User: Which surface of tubulin-specific chaperone A are we covering with this nanobody?

The target is: MSKNEIKDLKIKTSSCARTIKDLEYSKKEIAKQVDRIQQYTDDPERDIHDVKKQEEVLAEMHAGVPTEIDQLDKYLNLLQDIIEQYADNADIKATEEYSKAIEVERQAAKVLEEYRPS

The starting binder is: QVKLEESGGGSVQTGGSLRLTCAASGRTSSIKVMGWFRQAPGKEREFVSGIYLSGSITGYADSVKGRFTISRDNAKNTVDLQMNSLKPEDTAIYYCAAQDSYGTPYYISNVDYWGQGTQVTVSS

In silico complex, binder last:
């Protein structure tokens, strides 16, 4: 078995996996910020300037998400290509690295569907 | 329930201007984000512009930046879209949209209320 082929699988897999984690983190941080602003709008001690400041933070968080989605789409295409490249190689298909690649490909496709439904 | 009514659509020549207005009525105090989407024939509905509750924080699709300006009047519960330097590719049905939450305005799935749409046609 070639170390280069296994290394290539690991690189493509980790690029997708890292980007999935970045999107999960962004999603959680956005949800926290949304909760904060909604609390501010209900709070009689807060005025519209307090809300405006938090809206600006939220807008910055939202603006970053399309870039992360484009990156995941790019990495998913590369991962799908390498999975198909080795589809007829029984030795590579038996590896943990190939099994992980398949799992991450499915996770990435699911994440993209949530943001870009067909 | 919230009702959104668009007005101001029509036909103009390339380089012309139109101003769209969306009036919200009903339970409008819950609305956090208002904005506009558009749908050209045979294409998916796409984000155009959005504006937050404060009226100061706005967003635009790249294709309309510098040409379109969104504004919000919370006393009247209206949102306007000033469309300048119109191009044939701006031809679409324009839909007013509103959200009860601060979810990302780019995503159709976050929209809670839609208007019926108004046609904008830009001839060459």
């Amino acid at each position: 078995m070639s170390k280069n082929e296994i290394k290539d699988l690991k690189i493509k897999t980790s690029s997708c996996a890292r980007t999935i984690k970045d999107l999960e983190y962004s999603k959680k941080e956005i949800a926290k910020q949304v909760d904060r602003i909604q609390q501010y709008t209900d709070d009689p001690e807060r005025d519209i300037h307090d809300v405006k400041k938090q809206e600006e933070v939220l807008a910055e968080m939202h603006a970053g998400v399309p870039t992360e989605i484009d990156q995941l789409d790019k990495y998913l295409n590369l991962l799908q290509d390498i999975i198909e490249q080795y589809a007829d190689n029984a030795d590579i298909k038996a590896t943990e690295e190939y099994s992980k690649a398949i799992e991450v490909e499915r996770q990435a496709a699911k994440v993209l569907e949530e943001y870009r439904p067909s | 329930q919230v009702k959104l009514e668009e007005s101001g659509g029509g036909s103009v020549q390339t380089g012309g201007s139109l101003r769209l207005t969306c009036a919200a009525s009903g339970r409008t105090s819950s609305i956090k984000v208002m904005g506009w989407f558009r749908q050209a024939p045979g294409k998916e509905r796409e984000f155009v512009s959005g504006i937050y509750l404060s009226g100061s924080i706005t967003g635009y699709a790249d294709s309309v930046k510098g040409r379109f300006t969104i504004s919000r009047d919370n006393a009247k519960n209206t949102v306007d879209l000033q469309m300048n330097s119109l191009k044939p590719e701006d031809t679409a049905i324009y839909y007013c949209a509103a959200q009860d939450s601060y979810g990302t305005p780019y995503y159709i799935s976050n929209v809670d209320y839609w208007g019926q749409g108004t046609q904008v046609t830009v001839s060459s």

Expert: A largely helical one, though the starting binder has no reliable placement. All structures and binding effects here are computed predictions, not laboratory measurements. Residues are numbered sequentially along each chain, without an antibody numbering scheme.

User: What does T104S do in the binder's CDR3?

Expert: It is predicted to diminish binding. Serine lacks threonine's methyl group, but neither design docks convincingly, so contacts cannot explain the loss.

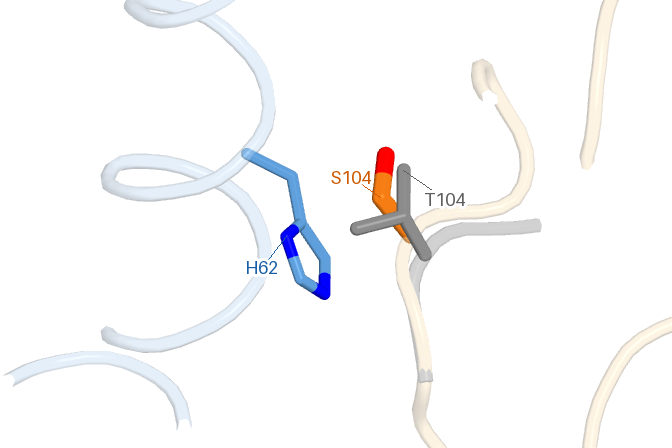
T104S beside target H62, with the old side chain gray, the new one orange and target residues blue. In every panel, a dashed line is a polar contact in that particular model; only those that persist from model to model count as bonds in the text.

User: And S56G in CDR2?

Expert: Predicted affinity is lower. Glycine removes a hydroxyl and allows more backbone freedom, and the placement remains uncertain.

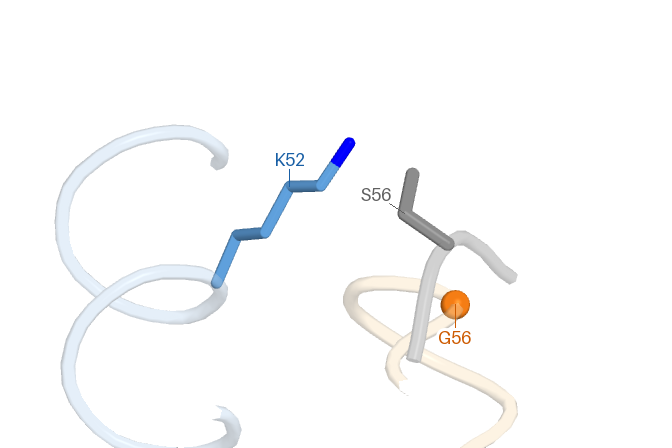
S56G with target K52.

User: What about Y106R in CDR3?

Expert: This mutant is expected to be a weaker binder. An aromatic ring becomes a flexible, positive side chain, with no dependable contacts to interpret.

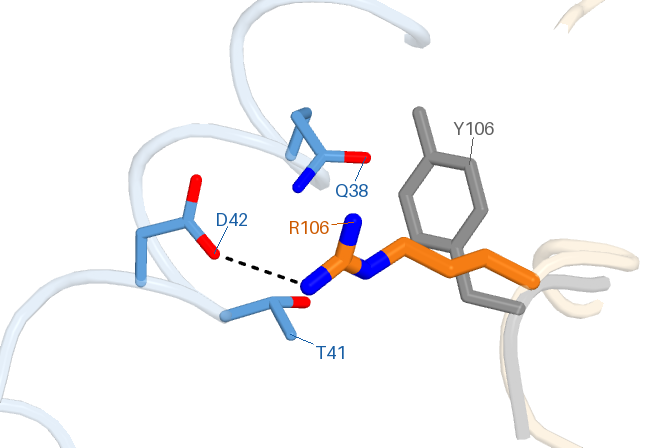
Y106R with target Q38, T41 and D42, the old binder overlaid on the new pose.

User: And Y52D in CDR2?

Expert: It is predicted to diminish binding. Exchanging the ring for a short acid leaves the docking unresolved, and the starting design remains the current lead.

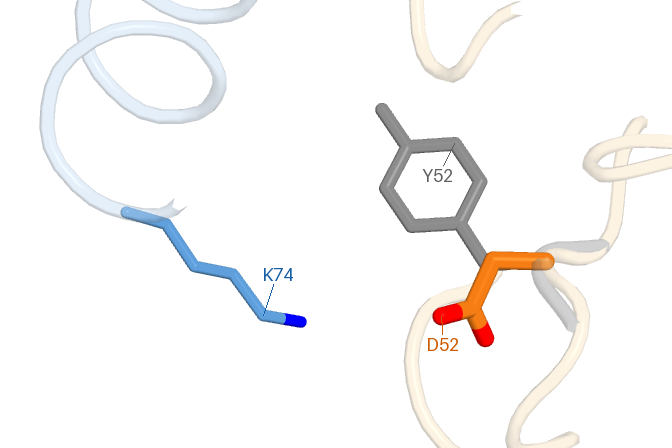
Y52D with target K74, the old binder overlaid on the new pose.

User: What happens with Y52F, S54T and T104N together?

Expert: Predicted affinity is far higher, and this becomes the current lead. A defined interface appears. Binder F52 rests against target E55 and L58, while binder T54 meets target I48, K52 and E55, hydrogen bonding to that glutamate. In CDR3, N104 lies against target H62 and hydrogen bonds to its backbone. Nonpolar packing combined with polar anchors plausibly suits this mixed surface, but no single mutation can take the credit.

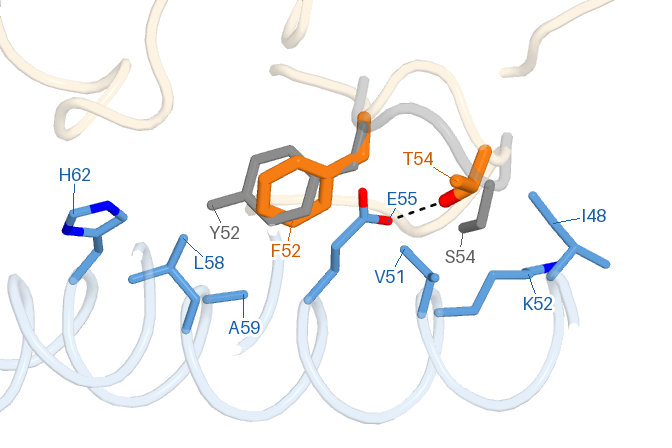
S54T and Y52F with target residues including I48, K52, E55 and L58.

User: How does Y107F in CDR3 fare?

Expert: It is predicted to boost binding and is kept. Tyrosine contacts only target Y115, whereas phenylalanine also reaches V65 and P66. Removing the hydroxyl probably lets the ring settle into this hydrophobic patch.

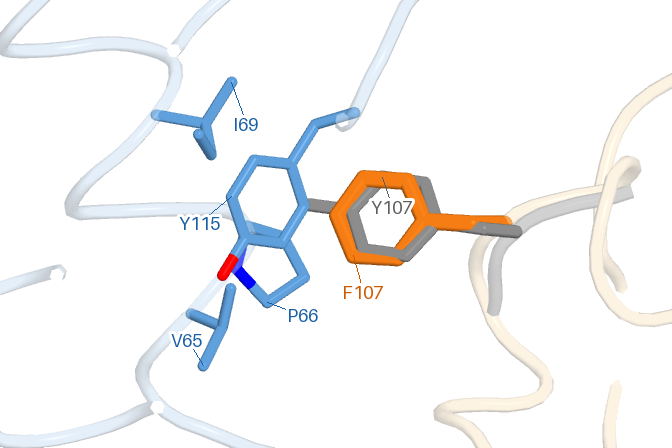
Y107F with target V65, P66, I69 and Y115.

User: What about T54Y, T58S and Y102G?

Expert: The mutant is expected to be a much weaker binder, and its placement becomes unreliable. In the current lead, CDR3's Y102 sits against target V34, I37, E55 and L58, hydrogen bonding to E55 and, through its backbone, to H62. Glycine removes that ring. Tyrosine may also crowd the space binder T54 occupies, while binder T58 only grazes target A59. Their effects cannot be separated.

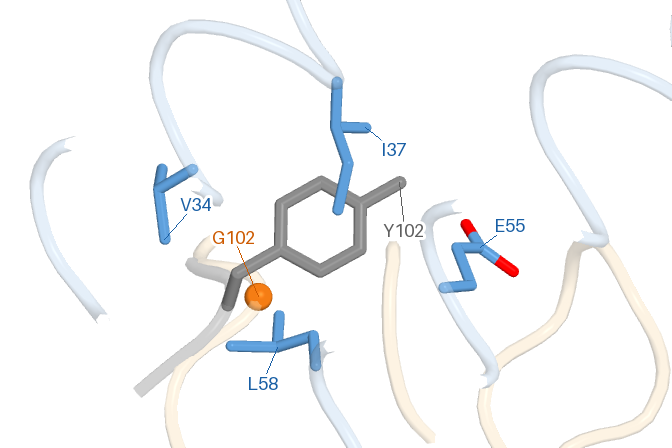
Y102G overlaid on the earlier pose, with target V34, I37, E55 and L58.

User: And G103S in CDR3?

Expert: Predicted affinity is higher, so it joins the current lead. Both residues merely brush target H62, but binder F107 gains contact with target I69. Serine may act indirectly by restricting the loop's shape.

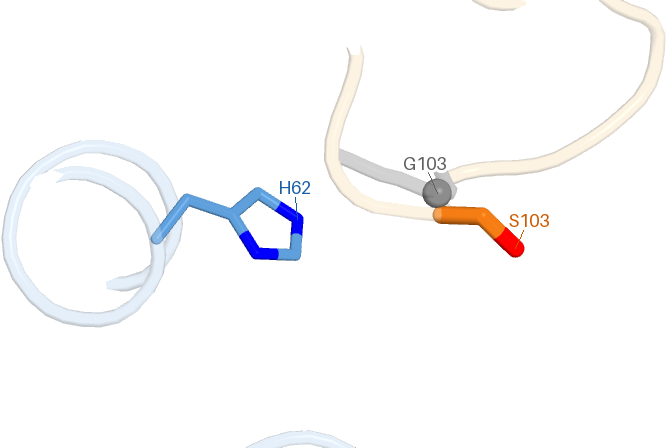
G103S with target H62.

User: What do G55D, Y106F and S109L do?

Expert: They are predicted to diminish binding sharply, leaving no trustworthy pose. Beforehand, binder G55 skims target K52, binder Y106 contacts target P66, and binder S109 contacts target P117. The added charge, lost hydroxyls or extra bulk could each be responsible.

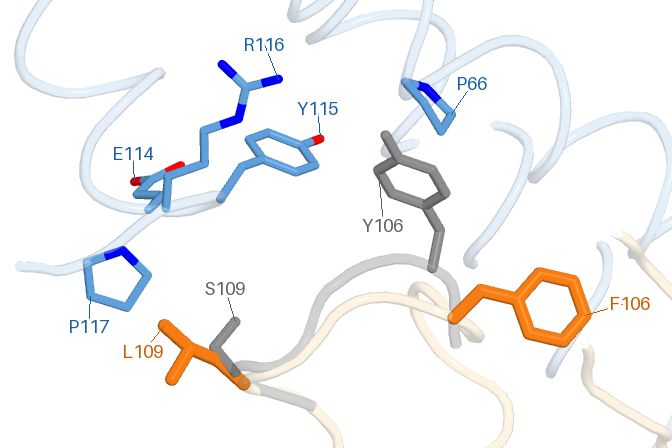
S109L and Y106F overlaid on the earlier pose, with target P66, Y115 and P117.

User: How about P105I, F107Y and S109D, all in CDR3?

Expert: Predicted affinity is far lower. Position 105 loses its faint contact with target H62, and position 109 leaves target P117. The restored tyrosine keeps target V65 and Y115 but loses P66 and I69, consistent with a hydroxyl being unwelcome there, although all three mutations may contribute.

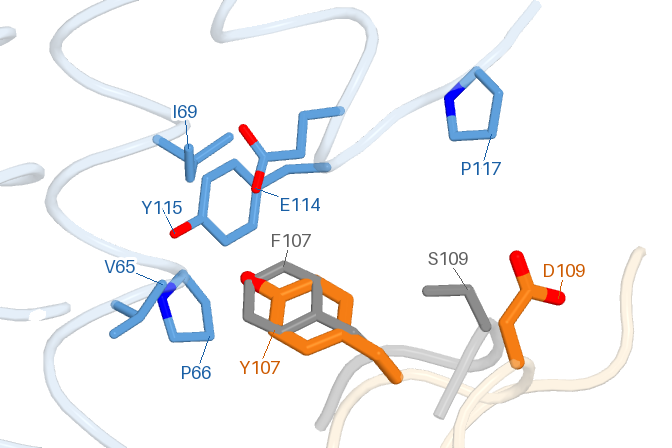
F107Y and S109D with target V65, P66, I69, Y115 and P117.

User: And F52G alone?

Expert: This is expected to be a far weaker binder. Without the ring against target E55 and L58, the nanobody no longer docks reliably, suggesting that this packing supports the wider interface.

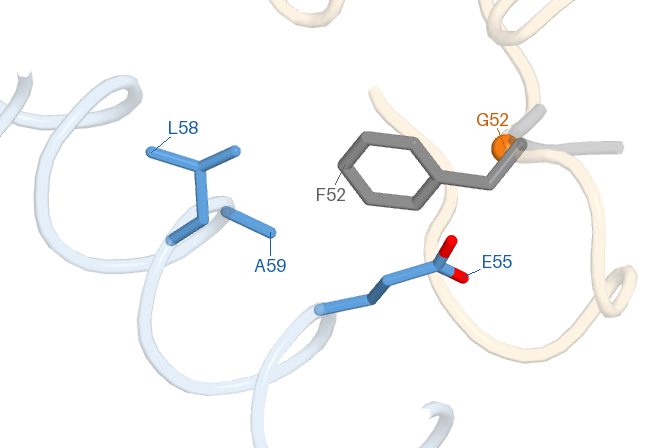
F52G with target E55, L58 and A59.

User: What about G55P with S56R?

Expert: The pair is predicted to diminish binding greatly, and the pose becomes uncertain. Both original CDR2 residues lightly touch target K52, with the serine also near target E55 and E56. Arginine might seem suited to those acids, but its bulk, or proline's backbone constraint, may disrupt the turn.

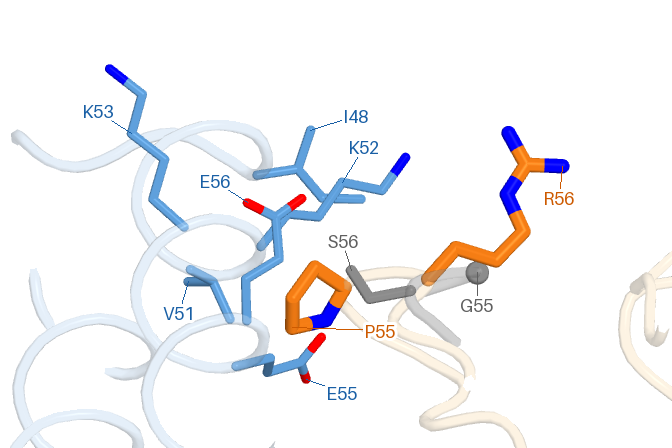
G55P and S56R overlaid on the earlier pose, with target K52, E55 and E56.

User: What about L53W with P105M?

Expert: This mutant is expected to be a stronger binder and becomes the current lead. In CDR2, leucine has no persistent contact, whereas tryptophan, whose ring carries an NH donor, hydrogen bonds to target E55. Methionine gives up proline's glancing contact with target H62 and finds no lasting partner. Elsewhere, binder S56 gains a hydrogen bond to target E55, and binder Y106 reaches target H62 and A63. Either mutation could drive these adjustments.

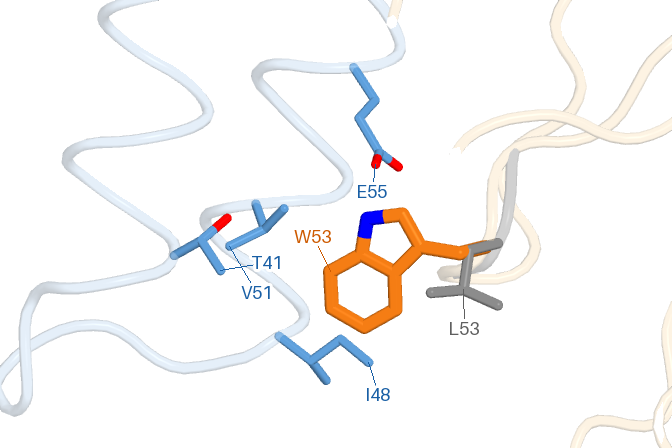
L53W with target T41, I48, V51 and E55.

User: How do I57F, Y102L and S103R fare?

Expert: Predicted affinity is much lower. Binder L102 retains target V34, I37 and L58 and the backbone bond to H62, but loses both packing and hydrogen bonding with E55. Binder F57 sits more firmly against target A59, binder R103 still only brushes target H62, and packing against target K52 passes from binder T54 to S56. Losing the tyrosine's hold on the glutamate is a plausible cause, though it is not isolated.

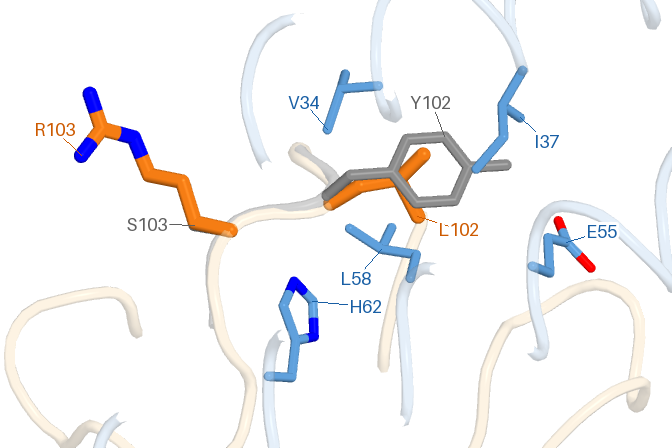
Y102L and S103R with target V34, I37, E55, L58 and H62.

User: And Y106L?

Expert: It is predicted to diminish binding. Leucine keeps target P66 but loses H62 and A63, suggesting that a broad ring spans this surface better. Binder F107 also loses target I69, although binder F52 gains target A59.

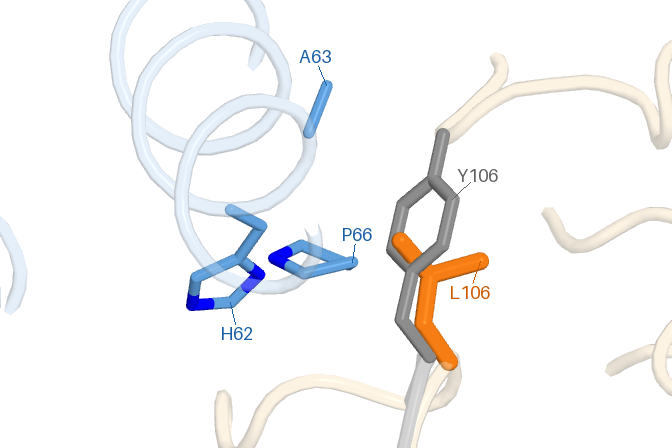
Y106L with target H62, A63 and P66.

User: What happens with W53S, Q99L and F107Y?

Expert: The mutant is expected to be a much weaker binder. Serine loses tryptophan's bond to target E55, tyrosine loses target I69, and CDR3 position 99 makes no stable contact either way. Binder Y102 also lets go of target E55, and binder Y106 of target H62, so the damage appears spread over both loops.

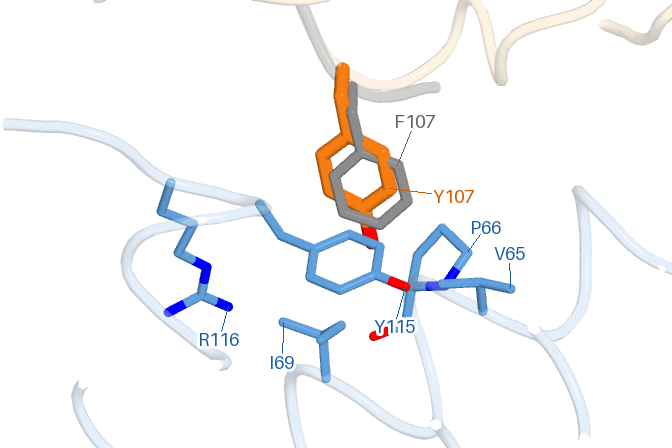
F107Y with target V65, P66, I69 and Y115.

User: And S103G with N104P?

Expert: Predicted affinity is far lower. Position 103 still skims target H62, and proline still lies against it, but asparagine's hydrogen bond to its backbone disappears. Proline has no donor to replace that bond, and undoing the favorable G103S may add to the cost.

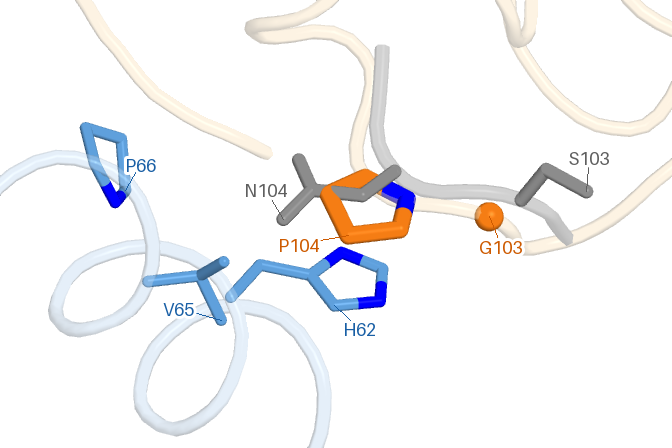
N104P and S103G with target H62, V65 and P66.

User: Which design is best overall?

Expert: The one carrying Y52F, L53W, S54T, G103S, T104N, P105M and Y107F. Its interface is confidently modelled, and its predicted affinity is far higher than the starting binder's.

Its sequence is: QVKLEESGGGSVQTGGSLRLTCAASGRTSSIKVMGWFRQAPGKEREFVSGIFWTGSITGYADSVKGRFTISRDNAKNTVDLQMNSLKPEDTAIYYCAAQDSYSNMYFISNVDYWGQGTQVTVSS

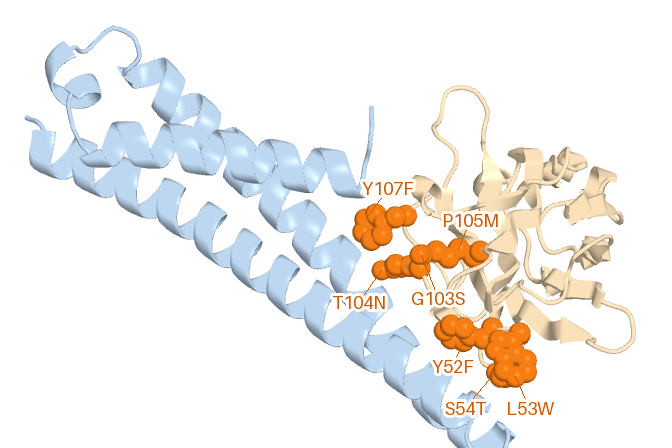
The whole final complex, with the target pale blue, the binder pale orange and side chains that differ from the start as orange spheres.

User: What does this target want from a binder?

Expert: The predictions favor hydrogen-bond donors around target E55, supplied by binder W53, T54, S56 and Y102, with hydrophobic packing alongside. Binder F52 covers target L58, while binder Y102 combines a ring against target V34, I37 and L58 with a polar tip.

Further along the helix, they favor a donor such as asparagine at binder position 104 for the backbone of target H62, tyrosine at 106 across target H62, A63 and P66, and phenylalanine at 107 against target V65, P66, I69 and Y115. Serine is preferred over glycine at binder position 103, and binder S109 meets target P117.

They disfavor removing the binder's rings at 52 or 106, or restoring the hydroxyl at 107. Less certainly, because these mutations come in combinations, they also argue against replacing Y102 or S109, putting proline at 104, and crowding positions 54 to 56.